Researcher: This site on a bacterial DinB family protein mixes exposed aromatic rings and prolines with charged side chains. How does a small helical binder cover the greasy parts while satisfying the polar ones?

The target is: MTAQEHLVRLSDRNFQTLSQTVRAFPKDKLDWKPAPGSRSALDQLQEIATILEASGDMYKTYKLEFNPEDFGAWMERRQQYTDAEELLQMIEKVTASNNETIMGIPEEDLVKPFEMPWPGEFRVIDVLGYHPWNMAYHDAQINYIASMLETPGEE

The starting 64-residue minibinder is: SEFNKRIKELQELIFKARTRKEREEVIKALVDFLKGHPEKAREISLGYFKHFYGVTDKEIEEAQ

Here is the predicted structure of the unmutated complex.
């Protein structure tokens, strides 16, 4: 199994676990914030579904630009998506599209540098792995929010 | 742009900050830089640093 095949299997697995989490989540609490300054399940799903829209030609250039005005536009645009099943369908399409990209990148390119707008050293394979990581990260947070809803009003 | 170039510099500085004093100095430089810019640009840029670099509302207030 190649590294690219492994990333595809991980991405599909993480989408399935995220889907299970979201479909079990109480829909009337999707936008609930457990504390001031925290993020709701809805806000996190909106991020997963839309963050890769900023990719542009990054897998041709191995470079991504993402400045504050891109952030502002992204925050405004993602607010329109409020339905859990719609968001899962969007994430499914992103997962499939990212899998096509993973399998289409020449294997020798995986170790090449990728210029990110954030500090650190990134390689092409690190950027390809962002989506499965992002799904798992937010899946864990959403599960934690769900656990809080199961014990409300405890003294 | 010249605005985005400065933002990138501040991103590098906050990433490299190793002490509380260094972090506070970067956040103060960010807040001071944004003073000369429209309110929406300030809100978006502070939100950017809060989202990607964990800058807190308390740190921003202390830098005023």
């Amino acid at each position: 199994m190649t590294a690219q095949e492994h990333l595809v299997r991980l991405s599909d697995r993480n989408f399935q676990t995220l889907s299970q989490t979201v479909r079990a989540f109480p829909k009337d609490k999707l936008d609930w914030k457990p504390a001031p300054g925290s993020r709701s399940a809805l806000d996190q799903l909106q991020e997963i579904a839309t963050i890769l829209e900023a990719s542009g030609d990054m897998y041709k250039t191995y470079k991504l630009e993402f400045n504050p005005e891109d952030f502002g536009a992204w925050m405004e645009r993602r607010q329109q998506y409020t339905d859990a099943e719609e968001l899962l369908q969007m994430i499914e399409k992103v997962t499939a599209s990212n899998n096509e990209t993973i399998m289409g990148i020449p294997e020798e390119d995986l170790v090449k540098p990728f210029e990110m707008p954030w500090p650190g050293e990134f390689r092409v394979i690190d950027v390809l792995g962002y989506h499965p990581w992002n799904m798992a990260y937010h899946d864990a947070q959403i599960n934690y929010i769900a656990s809080m809803l199961e014990t409300p009003g405890e003294e | 742009s010249e605005f985005n170039k400065r933002i990138k510099e501040l991103q590098e500085l906050i990433f490299k900050a190793r002490t509380r004093k260094e972090r506070e100095e970067v956040i103060k430089a960010l807040v001071d830089f944004l003073k000369g810019h429209p309110e929406k640009a300030r809100e978006i840029s502070l939100g950017y640093f809060k989202h990607f670099y964990g800058v807190t509302d308390k740190e921003i207030e202390e830098a005023q």

Modeller: Each step makes replacements in the binder and is compared with the reference, the best design so far. Structures and outcomes alike come from a computational prediction of the interface, with no laboratory measurement behind them.

Researcher: Take Ala41Lys + Tyr48Met, in the binder's third helix. Ala41 has no steady contact, while Tyr48 hydrogen-bonds to the backbone of target Phe66 and lies against Phe66, Asn67, Pro68 and Phe71.

Modeller: Predicted binding is greatly improved, and this becomes the reference. Met48 keeps only target Pro68 and Phe71, Lys41 grazes target Glu69, and binder His51 gains a hydrogen bond to target Glu47. A positive charge near a glutamate may help, but neither replacement is isolated.

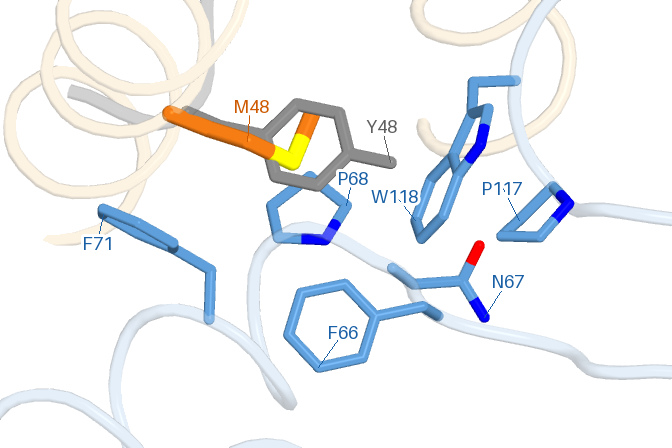
Tyr48Met near target Phe66, Pro68 and Phe71, with the old side chain gray, the new one orange and target residues blue. Here and below, any dashes link polar atoms that lie close in one sampled model; the text follows the consensus of the predictions, so the two can differ.

Researcher: What about Gln11Glu + Phe15Ile + Ile44Leu + Met48Gln? In the first helix, Gln11 skims the target's Pro117–Pro119 loop and Phe15 rests on Pro119. Ile44 covers target Pro68 and Gly72, and Met48 covers Pro68 and Phe71.

Modeller: It scores far below the reference, with no reliable placement on the target. Losing a ring at 15 and making 48 polar could both weaken nonpolar contact.

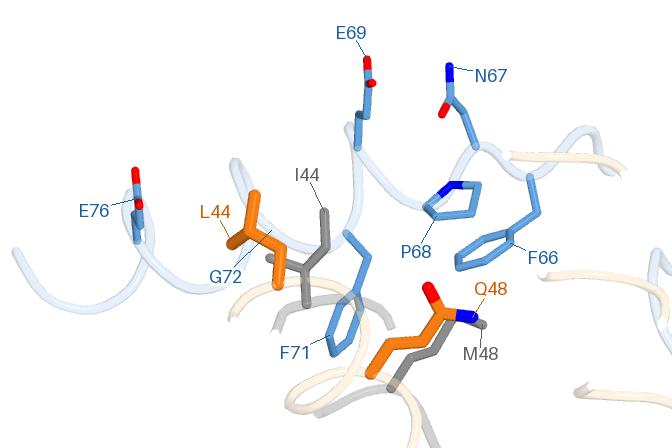
Ile44Leu and Met48Gln beside target Pro68, Phe71 and Gly72.

Researcher: And Asn4Tyr + Leu10Phe + Ile44Tyr + Ser45Val? Asn4 meets target Asn67, Leu10 has no steady partner, Ile44 sits over target Pro68 and Gly72, and Ser45 brushes Pro68.

Modeller: This comes out far behind in the prediction, and its position is uncertain. All the new side chains are larger, so crowding is plausible, perhaps around target Pro68.

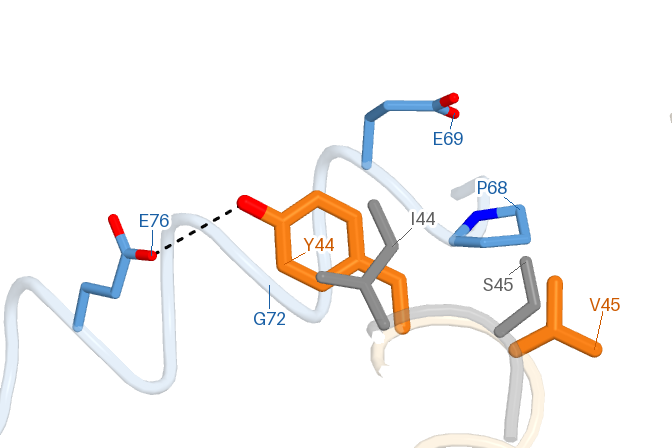
Ile44Tyr and Ser45Val near target Pro68 and Gly72.

Researcher: How does Gln11Asn + Phe15Ala + Tyr53Leu fare? Gln11 and Phe15 face the target's Pro119 loop, and Tyr53 lies against that proline in the starting design.

Modeller: It is a much poorer predicted binder, without a convincing docked arrangement. Aromatic faces stack well against proline, so removing these rings may leave the loop poorly covered.

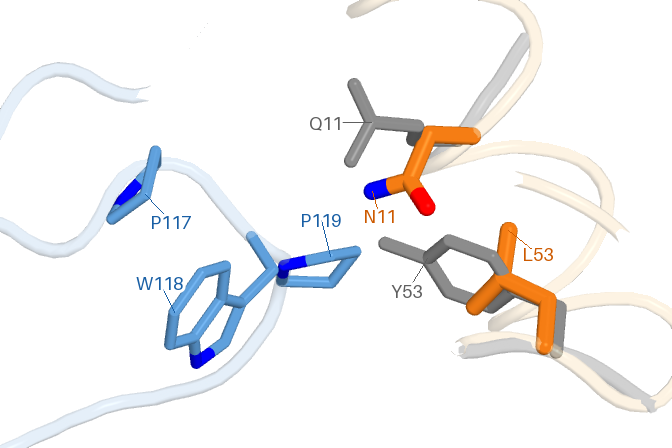
Gln11Asn and Tyr53Leu, laid onto the earlier design's pose, beside target Pro117, Trp118 and Pro119.

Researcher: Consider Gln11Asp + Phe15Tyr + Met48Tyr + Glu62Ala. Gln11 and Phe15 are at the target's Pro119 loop, Met48 is on target Pro68 and Phe71, and Glu62 has no steady contact.

Modeller: Predicted binding is sharply reduced, and no dependable complex emerges. A short acid at 11 may suit that nonpolar loop badly, though the cause cannot be singled out.

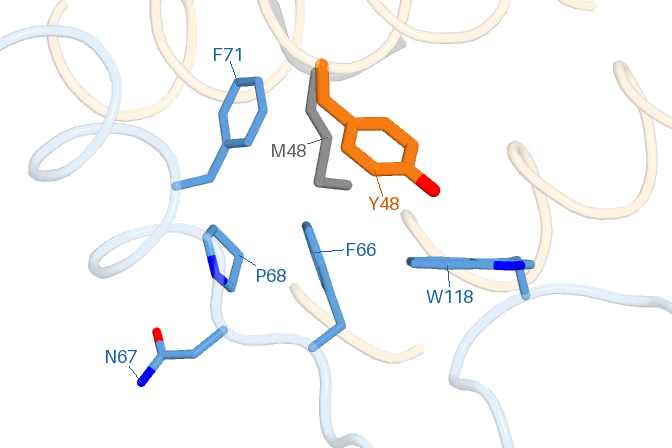
Met48Tyr among target Phe66, Asn67, Pro68 and Phe71.

Researcher: What happens with Ile44Asp + Ser45Ala + Met48Tyr? All of these touch target Pro68, Ser45 only lightly. Ile44 also reaches Gly72, and Met48 reaches Phe71.

Modeller: The modelled interface improves, making this the reference. Tyr48 recovers its hydrogen bond to the target Phe66 backbone and its contacts with Phe66 and Asn67. Asp44 and Ala45 stay by Pro68, while binder His51 picks up target Trp74 and binder Phe52 regains Trp118. Tyrosine offers both a broad face and a polar tip, which probably suits this spot. Its presence in the preceding step too shows how much the accompanying replacements matter.

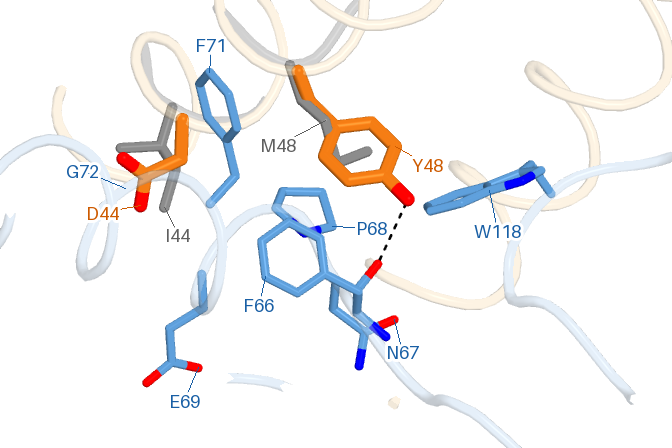
Met48Tyr and Ile44Asp near target Phe66, Pro68, Phe71 and Gly72.

Researcher: Take Ile7Tyr + Asp44Leu + Ala45Val + His51Gly. Ile7 and Asp44 touch target Pro68, Ala45 grazes it, and His51 leans on target Phe71 and Trp74.

Modeller: The variant falls far behind in the prediction and has no trustworthy binding position. Glycine removes the ring at 51 and tends to destabilize helices, while Leu44 and Val45 may fit poorly beside the proline.

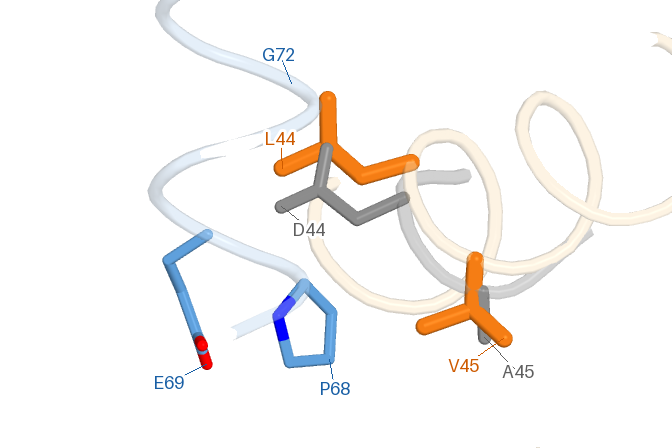
Asp44Leu and Ala45Val beside target Pro68, Glu69 and Gly72.

Researcher: And Ile7Trp + Lys16Asn + His37Tyr + His51Tyr? Ile7 touches target Pro68, Lys16 and His37 have no steady partners, and His51 meets target Phe71 and Trp74.

Modeller: This scores above the reference and takes its place. Tyr51 hydrogen-bonds to target Arg39, Glu47 and Arg78, and also nestles against Phe71, Trp74 and Met75. Trp7 stays on target Pro68, and Asn16 and Tyr37 remain out of steady contact. Tyr51 is the likeliest contributor, though it is not isolated: its ring covers nonpolar surface while its hydroxyl can both donate and accept hydrogen bonds among the charged groups.

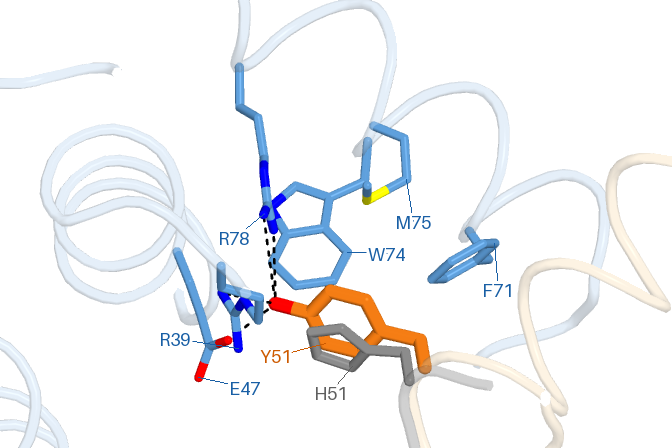
His51Tyr among target Arg39, Glu47, Phe71, Trp74, Met75 and Arg78.

Researcher: What about Asp44Glu + Tyr51Phe + Tyr53Lys? Asp44 now lies over target Pro68 and Gly72, Tyr51 has that network of contacts, and Tyr53 skims target Trp118 and Pro119.

Modeller: The modelled interface deteriorates badly. Glu44 and Lys53 touch what their predecessors did. Phe51 keeps target Arg39, Phe71 and Trp74 but makes no hydrogen bonds, which suggests that the hydroxyl matters.

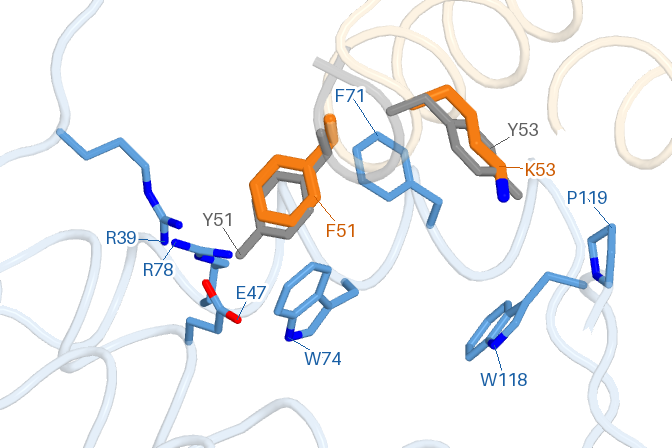
Tyr51Phe and Tyr53Lys with target Arg39, Glu47, Phe71, Trp74 and Pro119.

Researcher: How about Tyr51Leu + Phe52Glu? Tyr51 links the target's charged and aromatic groups, and Phe52 sits against target Phe66 and Phe71.

Modeller: Predicted binding drops steeply. Leu51 retains only target Phe71, Glu52 has no steady contact, and binder Tyr48 loses its backbone hydrogen bond. Leucine cannot supply the polar bonds, and a carboxylate is probably unwelcome against phenylalanines.

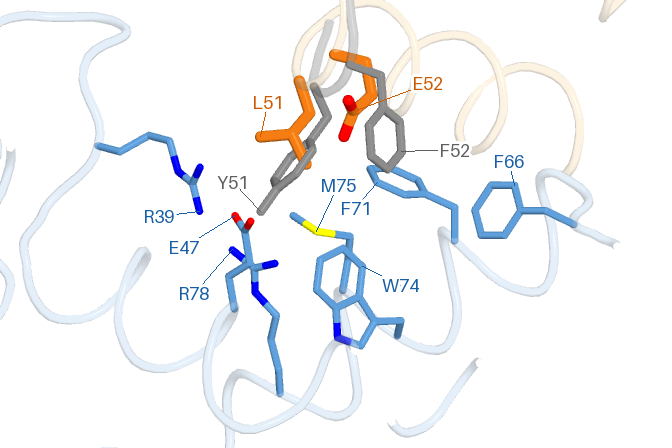
Tyr51Leu and Phe52Glu near target Glu47, Phe66, Phe71 and Trp74.

Researcher: Consider Phe3Leu + Lys41Arg + Tyr51Asn + Tyr53Gln. Phe3 rests on target Pro68, and Lys41 now forms a salt bridge with target Glu69. Tyr51 reaches the target's Glu47 cluster, and Tyr53 brushes its Pro119 loop.

Modeller: It scores far below the reference. Leu3 loses contact, Arg41 only grazes target Glu69, Gln53 still brushes the loop, and Asn51 touches just target Phe71. Asparagine can hydrogen-bond but seems too short to reach tyrosine's partners.

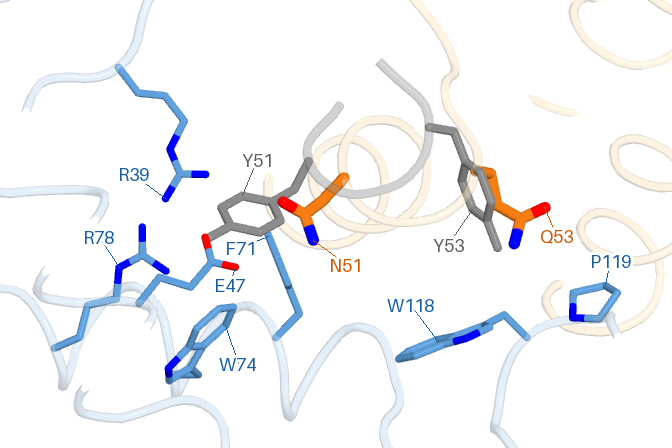
Tyr51Asn and Tyr53Gln with target Arg39, Glu47, Phe71 and Pro119.

Researcher: And Phe3Tyr + Gly47Ala + Tyr51Trp? Phe3 meets target Pro68, binder Gly47 lightly touches target Phe71, and Tyr51 bonds to target Arg39, Glu47 and Arg78.

Modeller: This is a far poorer predicted binder. Tyr3 only skims the proline, and Ala47 presses on Phe71. Trp51 preserves most of the packing but none of the hydrogen bonds, and binder Tyr48 loses its hold on target Phe66. A bigger ring apparently cannot substitute for a well-placed hydroxyl.

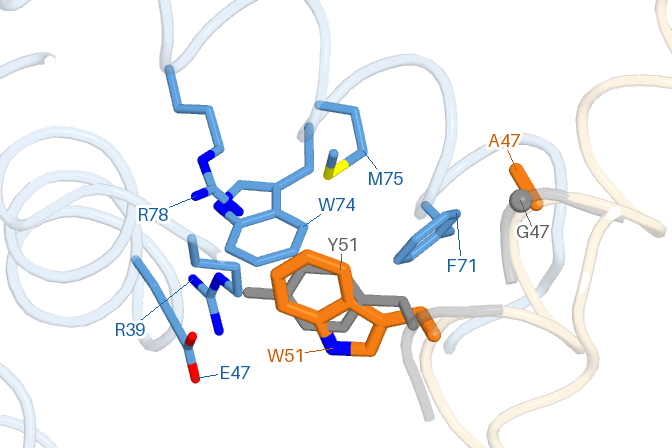
Tyr51Trp and Gly47Ala beside target Arg39, Glu47, Phe71, Trp74 and Met75.

Researcher: What does Lys40His + Tyr48Asn + Phe52Leu do? Lys40 forms a salt bridge with target Glu76, Tyr48 bonds to the target Phe66 backbone, and both Tyr48 and Phe52 contact Phe66 and Phe71.

Modeller: Predicted binding is greatly reduced. His40 loses the salt bridge, Asn48 keeps both phenylalanines but not the hydrogen bond, and Leu52 has no steady partner. Tyr51 is still present, so it evidently needs support from the surrounding interface.

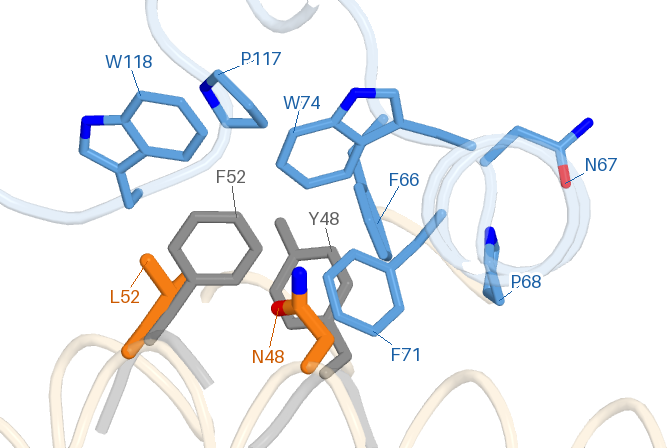
Tyr48Asn and Phe52Leu near target Phe66, Asn67 and Phe71.

Researcher: Take Phe3Leu + Gln11Met + Phe52Leu. Phe3 lies on target Pro68, Gln11 touches target Pro119 and hydrogen-bonds to the Pro117 backbone, and Phe52 meets target Phe66 and Phe71.

Modeller: It comes out a long way behind in the prediction. Leu3 hardly reaches Pro68, Met11 lies against target Trp118 and Pro119 without the hydrogen bond, and Leu52 trades the phenylalanines for Trp118. The new greasy contacts seem not to repay the lost bond and aromatic packing.

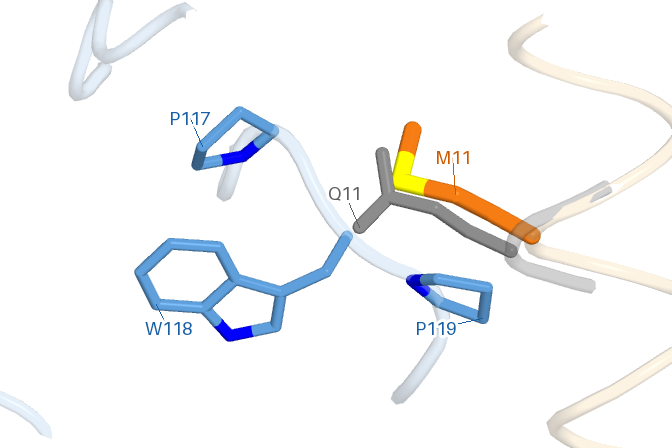
Gln11Met beside target Pro117, Trp118 and Pro119.

Researcher: How does Phe15Tyr + Asp44Val + Tyr51His fare? Phe15 covers target Pro119, Asp44 covers target Pro68 and Gly72, and Tyr51 extends to target Arg39, Glu47 and Arg78.

Modeller: The modelled interface deteriorates markedly. Tyr15 and Val44 keep the same partners, but His51 touches only target Phe71 and Trp74, and binder Gln11 loses its hydrogen bond. Histidine serves in earlier references, yet appears too short to engage the whole charged cluster.

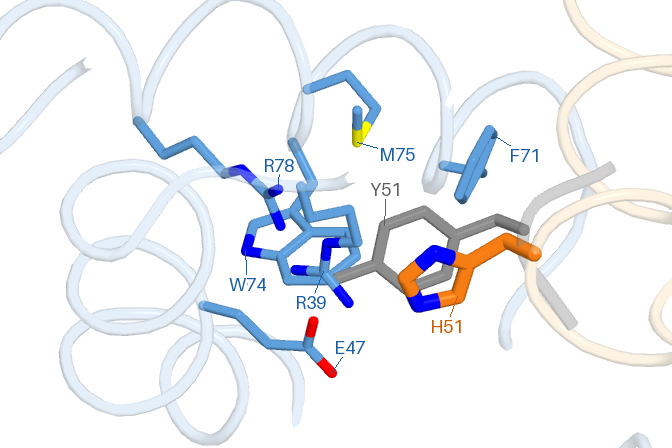
Tyr51His among target Arg39, Glu47, Phe71, Trp74 and Arg78.

Researcher: And Asp44Trp + Gly47Met + Tyr51Thr? Asp44 sits over target Pro68 and Gly72, binder Gly47 grazes target Phe71, and Tyr51 spans the target's aromatic and charged groups.

Modeller: It scores far below the reference. Trp44 adds target Glu69 and Met47 reaches Phe71 and Met75, but Thr51 keeps only Phe71. Threonine's hydroxyl probably sits too near the helix, and added bulk elsewhere does not seem to compensate.

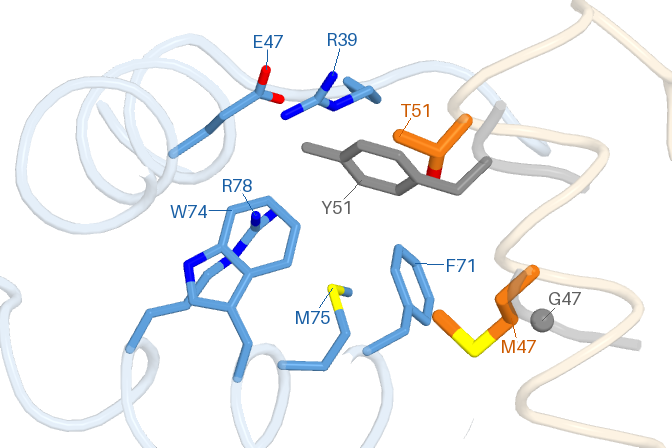
Tyr51Thr and Gly47Met near target Glu47, Phe71, Trp74 and Met75.

Researcher: Which design is best overall?

Modeller: The reference from the eighth step, a far better predicted binder than the start, with a confidently modelled interface. It carries Ile7Trp + Lys16Asn + His37Tyr + Ala41Lys + Ile44Asp + Ser45Ala + His51Tyr, with the original Tyr48 restored.

Its sequence is: SEFNKRWKELQELIFNARTRKEREEVIKALVDFLKGYPEKKREDALGYFKYFYGVTDKEIEEAQ

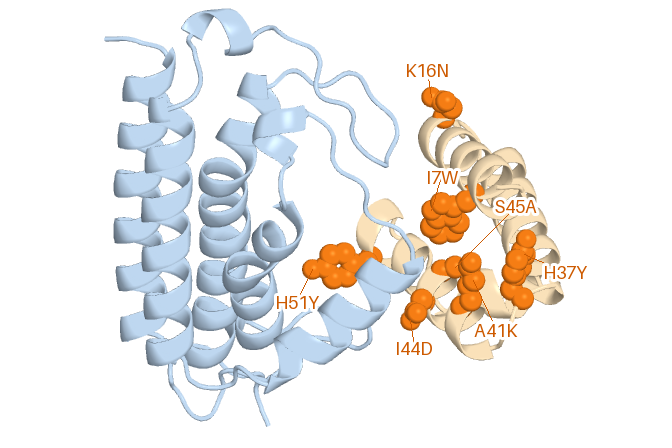
The whole final complex, with the target pale blue, the binder pale orange and side chains that differ from the start as orange spheres.

Researcher: So what does this target want from a binder?

Modeller: The predictions favor an aromatic core on the binder's third helix, with well-placed polar tips. Tyr51 joins target Phe71 and Trp74 to Arg39, Glu47 and Arg78, Tyr48 bonds to the Phe66 backbone, and Phe52 covers Phe66 and Phe71. Around that core, they favor lysines at binder positions 40 and 41 for target Glu76 and Glu69, and compact Asp44 and Ala45 beside target Pro68. On the first helix, Phe3 and Trp7 supply rings for Pro68, while Gln11 and Phe15 hold the target's Pro119 loop.

Because the replacements come in groups, individual preferences remain inferences. The predictions argue against giving up tyrosine at 51, losing the ring at 52, shortening or replacing the amide at 11, and adding bulk at 44 and 45.